Substitutions in a minibinder against a Thermoprotei single-stranded DNA-binding protein

A tryptophan lay exposed on a strand of the target, the single-stranded DNA-binding protein from Thermoprotei, among phenylalanines, threonines and basic loops. A 68-residue minibinder covered this site with its helix, first strand and loops.

Target sequence: MGKEVKIKDLKPGMDNITVKVRVLEASKPKVIQTRKGSRVISEALVGDETGRTRMTLWGRKAGSIKAGEVIRLKKAFVTAFRGVAQLNIGKQGEIVRLDDSEVVASNKIPENSPKAETSRRPYKRMPFKKFGGKGGRRE

Starting binder: MKTTQYFKGVEYVWEYLPDGRVRVRITVYNKNGSIKAIHEELLDNEEQARLYVVAHIADPEPEYFDDQ

The predicted pose of the binder on its target:
């Protein structure tokens, strides 16, 4: 069965997930400066019947979607910002166009965004090497 | 105030400063759990800090050689 994740269930740290969404807003590509040089990104607002959140598109995917489109994101990843879980699609990700009926209409998409979990215990894991190392080694 | 996020074993720590700037520390670990690299940057605002972190996640620097 597919590993599709609903917007309300997004959690920071999720990687390689599939999400089915309607594009609510999409901005033009912009260039940002990073320590590795210039990168192209665009921002979007996406949602499903459970909520909405921001999405950042990187590289060749920047500017590739438009408001109203229904898409499946493959190999997306989730980050936290201001207590909200947000979507990202990088160079390893895929965007597949879907039939309009696959996601509810824009006016049926709740305004709620998925809350990010707080990092209430990062240092408890850090003092125990075995537990601290766990976060970087297994899927 | 600090917040911490892990992604694929990399630690991202945001420190919000009173003047609105944000210090970000990125700690990358080897497979054996030891520290491989630490990067630190002082960003002008939260949005720049967000982009700094996500840029690293989306296109990690080639900090390691496969033969290391």
């Amino acid at each position: 069965m597919g590993k599709e994740v609903k917007i309300k269930d997004l959690k920071p740290g999720m990687d390689n997930i599939t999400v089915k969404v309607r594009v609510l807003e999409a901005s033009k590509p912009k260039v940002i400066q990073t320590r590795k040089g210039s990168r192209v990104i665009s921002e979007a607002l996406v949602g499903d019947e459970t909520g909405r959140t921001r999405m950042t598109l990187w590289g060749r995917k920047a500017g590739s979607i438009k408001a109203g489109e229904v898409i499946r994101l493959k190999k997306a990843f989730v980050t936290a910002f201001r207590g909200v879980a947000q979507l990202n699609i990088g160079k390893q990700g895929e965007i597949v166009r879907l039939d309009d009926s696959e996601v509810v209409a824009s006016n049926k998409i709740p305004e709620n965004s998925p809350k990010a979990e707080t990092s209430r215990r990062p240092y408890k894991r850090m003092p125990f090497k075995k537990f601290g190392g766990k976060g970087g080694r297994r899927e | 105030m600090k917040t911490t996020q892990y992604f694929k074993g990399v630690e991202y720590v945001w420190e919000y400063l009173p003047d609105g700037r944000v210090r970000v520390r990125i700690t990358v670990y080897n497979k054996n759990g030891s520290i491989k690299a630490i990067h630190e940057e002082l960003l002008d605002n939260e949005e720049q800090a967000r982009l700094y972190v996500v840029a690293h996640i989306a296109d990690p620097e080639p900090e390691y050689f496969d033969d290391q």

All structures and binding changes came from a computational model assessing predicted interfaces, and none was measured. Each mutant carried substitutions in the binder and was compared with the reference, the best design up to that point.

1. Asn30 to Val with Glu47 to Tyr appeared to impair predicted binding. On the helix, Glu47 had formed a salt bridge with target Arg54, despite lying near target Glu43. Tyrosine hydrogen-bonded to target Lys30 and Glu43 instead, and the binder shifted. Position 30 made no lasting contact, so the lost bridge may have mattered more.

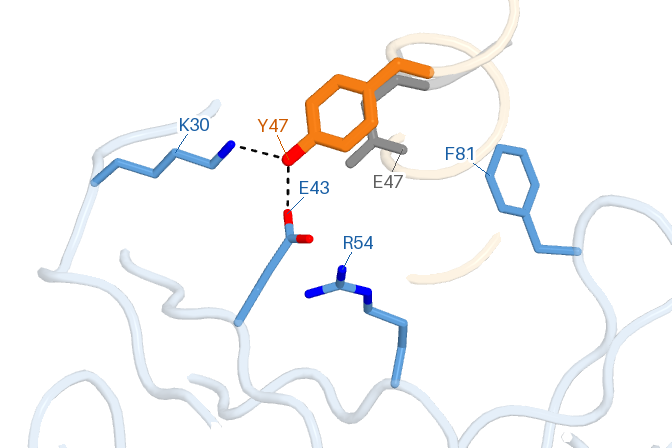
Glu47 to Tyr near target Lys30, Glu43 and Arg54, with the old side chain gray, the new one orange and target residues blue. Each close-up shows one of several predicted models, with close polar atoms joined by dashes; a bond that most other predictions lack is treated as absent in the text.

2. The computed affinity of the mutant with Gln5 to Phe, Asn32 to Asp and Arg50 to Lys came out behind the reference. On the first strand, Phe5 packed against the target but could not keep glutamine's hydrogen bond to the target Ala80 backbone. Lys50 retained the bridge to target Glu43 while switching its hydrogen bond from target Thr56 to Gln86. Either change could have hurt; position 32 stayed clear.

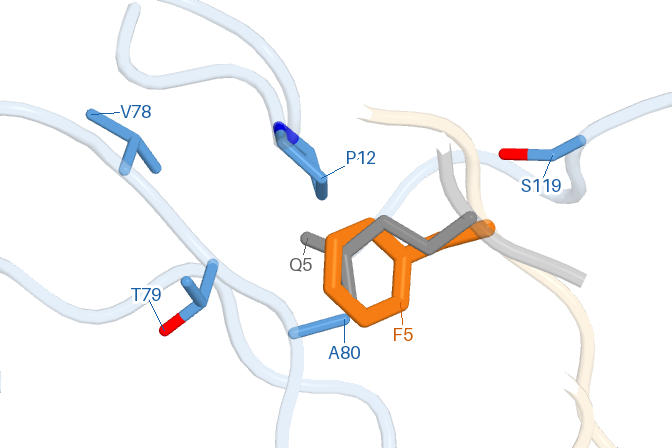
Gln5 to Phe near target Pro12, Thr79 and Ala80.

3. Our model estimated that Glu46 to Trp with Val54 to Asn diminished binding. Trp46 gave up a salt bridge to target Arg82. Asn54 hydrogen-bonded to target Thr79 but lost valine's contacts with target Phe77 and Asn88. A polar amide probably suited this aromatic patch poorly, though the two helix substitutions were not separated.

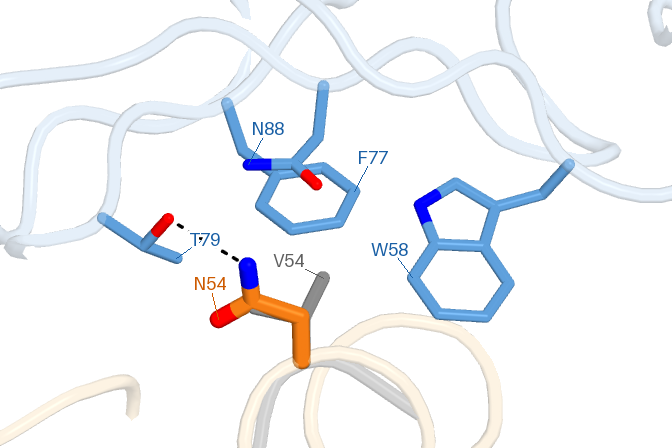
Val54 to Asn among target Trp58, Phe77, Thr79 and Asn88.

4. With Thr4 to Ser and Gln5 to Tyr swapped in, the design ended up a weaker predicted binder. Position 4 only grazed the target either way. The binder shifted, and Tyr5, like phenylalanine, reached target Pro12 but lost the bond to target Ala80, suggesting that extra packing could not replace it.

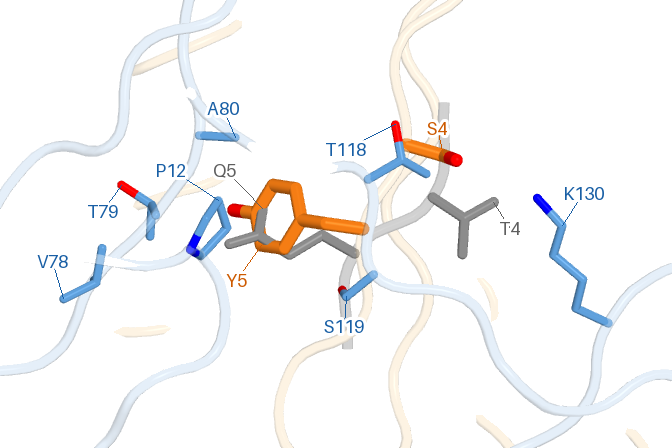
Gln5 to Tyr and Thr4 to Ser near target Pro12, Ala80 and Ser119.

5. Binding was modelled for Phe7 to Arg, Glu46 to Asp and Tyr52 to Phe, and the result was a large loss. The mutant could not be placed reliably, so its contacts were unknown. Phe7 had rested against target Gly13, Asp15 and Phe77, making removal of that ring one plausible cause.

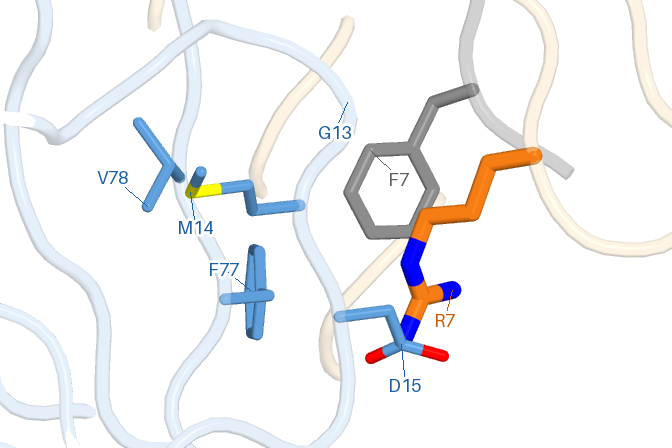
Phe7 to Arg with target Gly13, Asp15 and Phe77.

6. Trp14 to Arg with Tyr52 to Met appeared to improve predicted binding. On the second strand, Trp14 had lacked a stable partner, whereas arginine donated a hydrogen bond to the target Ala80 backbone. Met52 lay against target Arg35 as tyrosine had, and binder Glu61 gained a bridge to that arginine. These polar links may have outweighed binder Ala58 leaving target Trp58. The mutant became the reference.

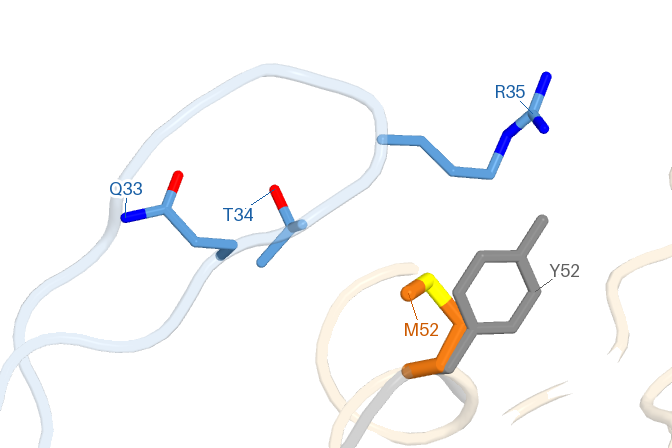
Tyr52 to Met near target Gln33, Thr34 and Arg35.

7. In predicted affinity, Tyr6 to Pro with Val54 to Leu came out behind the new reference. Pro6 lost tyrosine's packing against target Pro122, and proline generally fits strands poorly. Leu54 kept target Trp58 and Thr79 but exchanged Phe77 and Asn88 for Thr56. Neither substitution could be blamed alone.

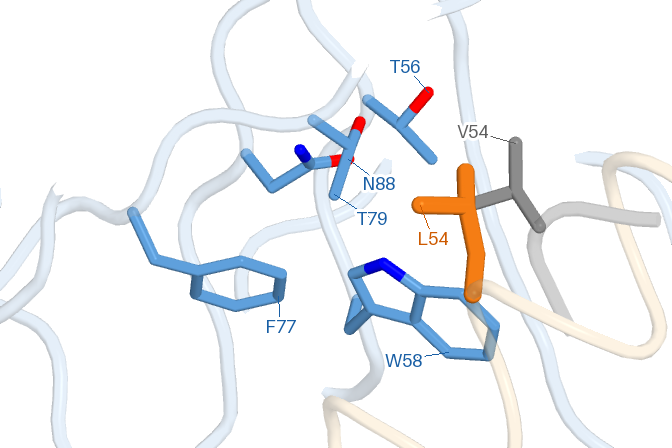
Val54 to Leu among target Thr56, Trp58, Phe77 and Thr79.

8. The model estimated that Tyr6 to Phe, Glu41 to Arg and Val54 to Leu reduced binding. Leu54 packed as in the previous mutant, Phe6 only brushed target Pro122, and Arg41 lost glutamate's faint contact with target Arg35. Binder His39 also lost a hydrogen bond to that arginine, so added positive charge nearby may have been unfavorable.

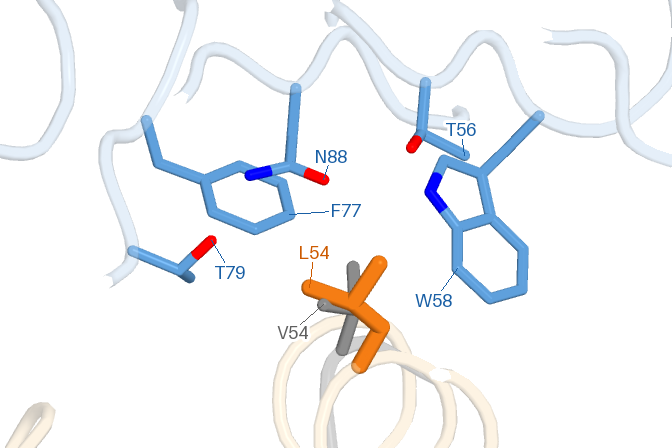
Val54 to Leu near target Thr56, Trp58, Thr79 and Asn88.

9. Swapping in Val54 to Leu, His56 to Asp and Glu61 to Pro gave a stronger predicted binder. On the helix, Asp56 formed a salt bridge with target Arg35 where histidine had made no lasting contact, while Pro61 surrendered the loop's bridge to it. The binder shifted, bringing its Tyr64 to target Arg35, Ile57 to target Thr79 and Ala58 to target Trp58. Leu54 had made the same contacts in two losing mutants, so it was unlikely to be the sole cause. All three substitutions were carried forward.

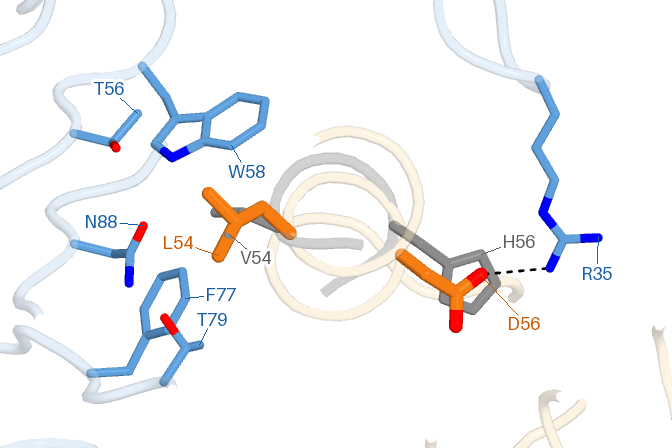
Val54 to Leu and His56 to Asp with target Arg35, Thr56, Trp58 and Thr79.

10. Binding was computed for Lys2 to Arg with Ala55 to Val, and the result was near parity with the reference. Position 2 stayed off the target, and Val55 touched target Thr34 and Trp58 as alanine had. The bridge from binder Asp59 to target Lys36 and the bond from binder Tyr64 to target Arg35 disappeared without evident net cost. The reference was retained.

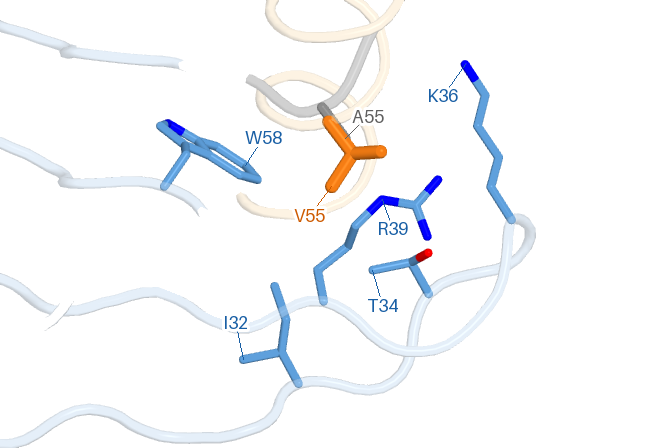
Ala55 to Val near target Ile32, Thr34 and Trp58.

11. Phe7 to Tyr with His39 to Leu appeared to weaken modelled binding. Tyr7 kept the ring's contacts and added a hydrogen bond to target Asp15, while Leu39, on the fourth strand, leaned against target Arg35. The binder shifted and its Asp59 lost a backbone hydrogen bond to target Lys36, but the contacts offered no clear explanation.

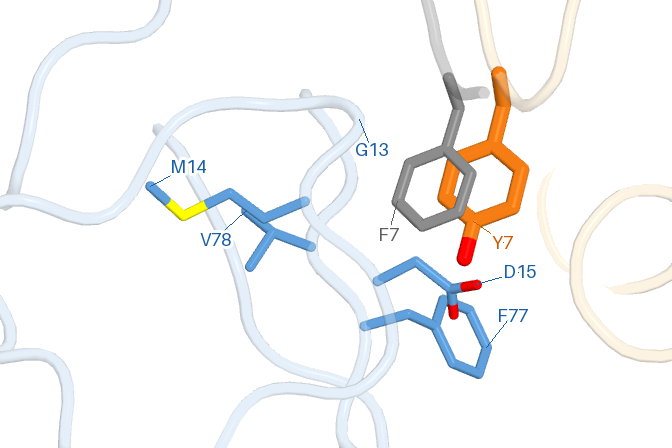
Phe7 to Tyr near target Gly13, Asp15 and Phe77.

12. The expected affinity for Glu40 to Gln with Ile57 to Glu came out far behind the reference. Position 40 had no steady partner. Ile57 had covered target Phe77 and Thr79, but glutamate kept only Thr79, and binder Gln5 and Arg14 lost contacts with target Ala80. Placing a carboxylate on a hydrophobic surface probably unsettled the interface.

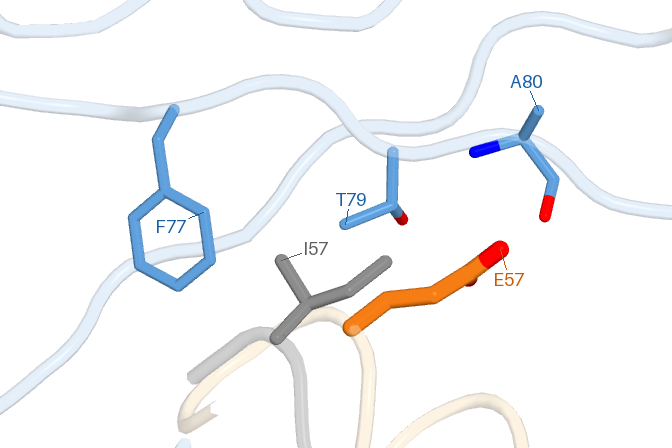
Ile57 to Glu near target Phe77, Thr79 and Ala80.

13. Our model estimated that His39 to Gln with Tyr64 to Thr greatly diminished binding. Gln39 gained a hydrogen bond to target Arg35 as position 64 lost one. Binder Ile57 slipped off target Thr79, and binder Asp59 lost its bridge to target Lys36. Mutant 10 had tolerated two of these losses, so the size of the drop remained unexplained.

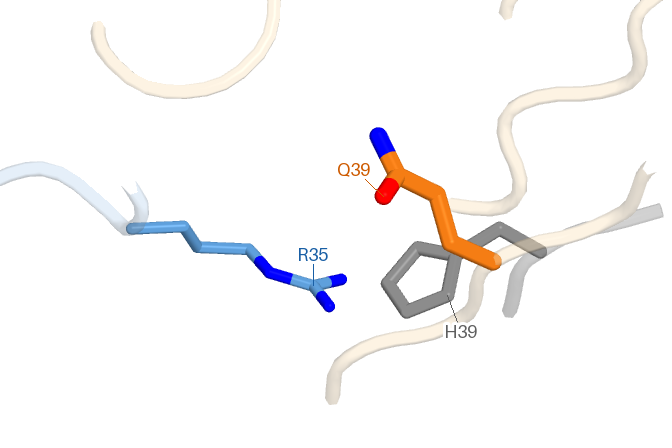
His39 to Gln beside target Arg35.

14. With Gly9 to Glu and Ala58 to Tyr in place, the design ended up a weaker binder in the model. Glu9 merely skimmed target Tyr123, while Tyr58 reached beyond target Trp58 to Phe77 and Gly90. The binder moved, and its Asp59 lost the backbone bond to target Lys36. The ring may have been too bulky, or the loop may have needed glycine's flexibility.

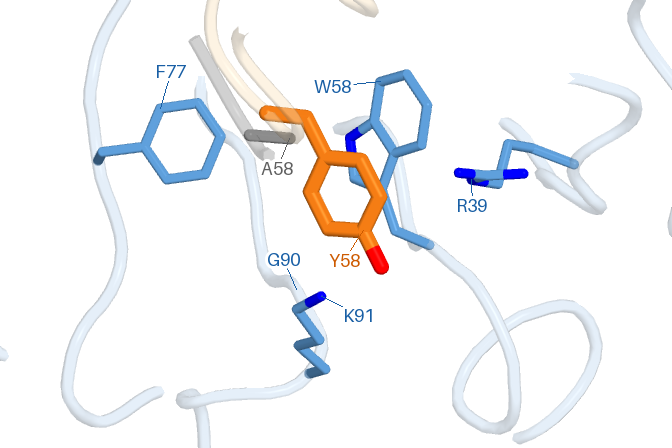
Ala58 to Tyr among target Trp58, Phe77 and Gly90.

15. Binding was predicted for Asn30 to Trp with Asn32 to Met, and it roughly matched the reference. Before and after, position 30 made no stable contact and position 32 only grazed target Met126. This loop seemed too peripheral for larger side chains to help, and neither was kept.

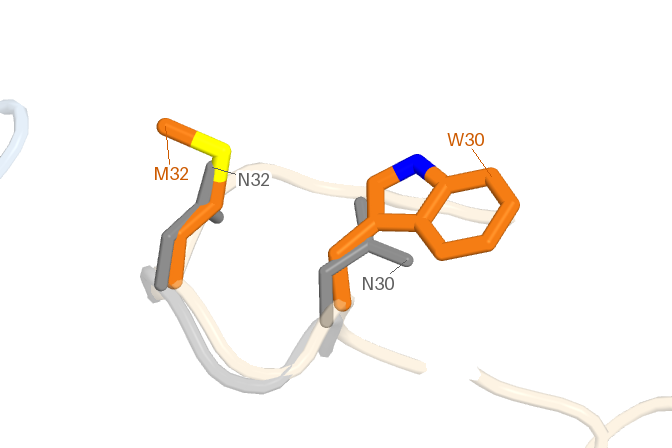
Asn32 to Met and Asn30 to Trp, with no target residue near enough to draw.

16. Glu11 to Lys, Lys36 to Tyr and Asp59 to Glu appeared to impair predicted binding severely. Reversing the charge at position 11 removed a salt bridge to target Arg125. The longer Glu59 still bridged to target Arg39 but no longer to target Lys36, and binder position 36 remained unengaged. Losing both bridges plausibly contributed, although binder Glu47 gained one to target Arg54.

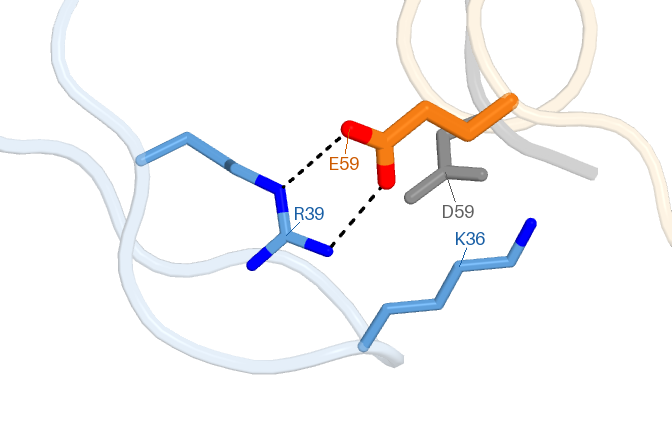
Asp59 to Glu near target Lys36 and Arg39.

17. The computed affinity for Arg23 to Asn with His39 to Asp came out ahead of the reference. Histidine had scarcely reached target Arg35, whereas aspartate formed a salt bridge with it, although binder Tyr64 lost its bond there. Charge pairing, which neither leucine nor glutamine had offered, was the likeliest reason. Asn23 had no steady contact but could have helped by removing a positive charge. Both substitutions were kept.

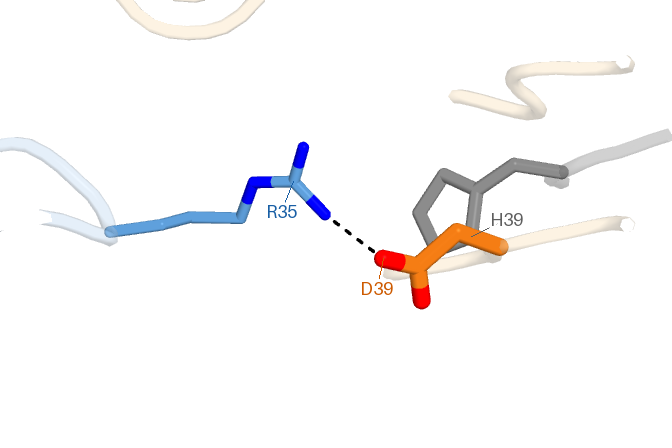
His39 to Asp beside target Arg35.

18. The model estimated that Lys8 to Arg with Ala58 to Gly sharply reduced binding. Arg8 preserved the salt bridge to target Asp15 but not the packing against it. Gly58 lost contact with target Trp58, and the binder shifted. Glycine also tends to loosen helices, so the missing methyl group was a reasonable suspect.

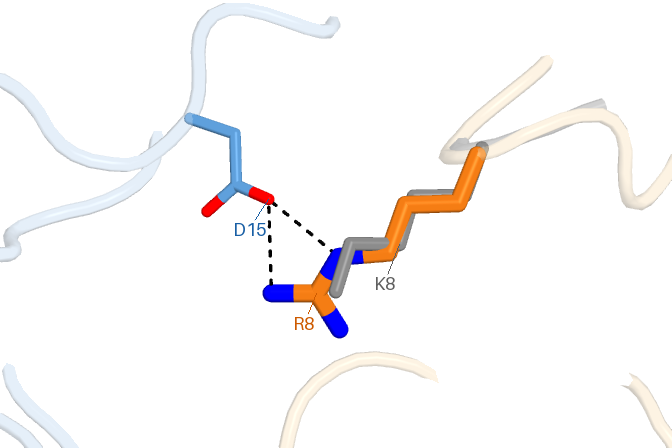
Lys8 to Arg beside target Asp15.

Mutant 17 was the best design overall and was predicted to bind far better than the start. It combined Trp14 to Arg, Arg23 to Asn, His39 to Asp, Tyr52 to Met, Val54 to Leu, His56 to Asp and Glu61 to Pro.

Final binder: MKTTQYFKGVEYVREYLPDGRVNVRITVYNKNGSIKAIDEELLDNEEQARLMVLADIADPPPEYFDDQ

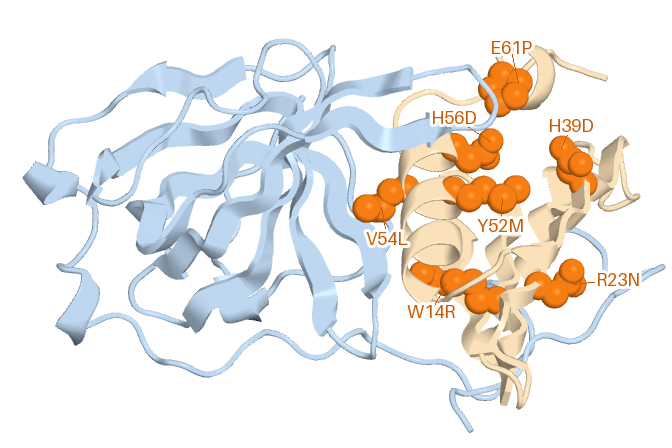
The final complex, with the target pale blue, the binder pale orange and side chains changed from the start as orange spheres.

Because substitutions always came in groups, the preferences at single positions remained inferences. At the center, the predictions favored a nonpolar helix face, with binder Leu51, Leu54, Ala55, Ile57 and Ala58 covering target Ile32, Thr34, Trp58, Phe77 and Thr79, and binder Phe7 alongside.

Around that face they favored complementary charges. Binder Asp39 and Asp56 paired with target Arg35, and binder Asp59 with target Lys36 and Arg39. Binder Lys8, Glu46, Glu47 and Arg50 met target Asp15, Arg82, Lys30 and Glu43, respectively, while binder Gln5 and Arg14 hydrogen-bonded to the target Ala80 backbone.

The predictions disfavored binders with aromatic rings at position 5, polar or charged side chains at 7, 54 or 57, glycine or tyrosine at 58, or fewer acids facing the target's basic loops. They favored compact hydrophobic side chains over the target's tryptophan and aspartates within reach of its Arg35.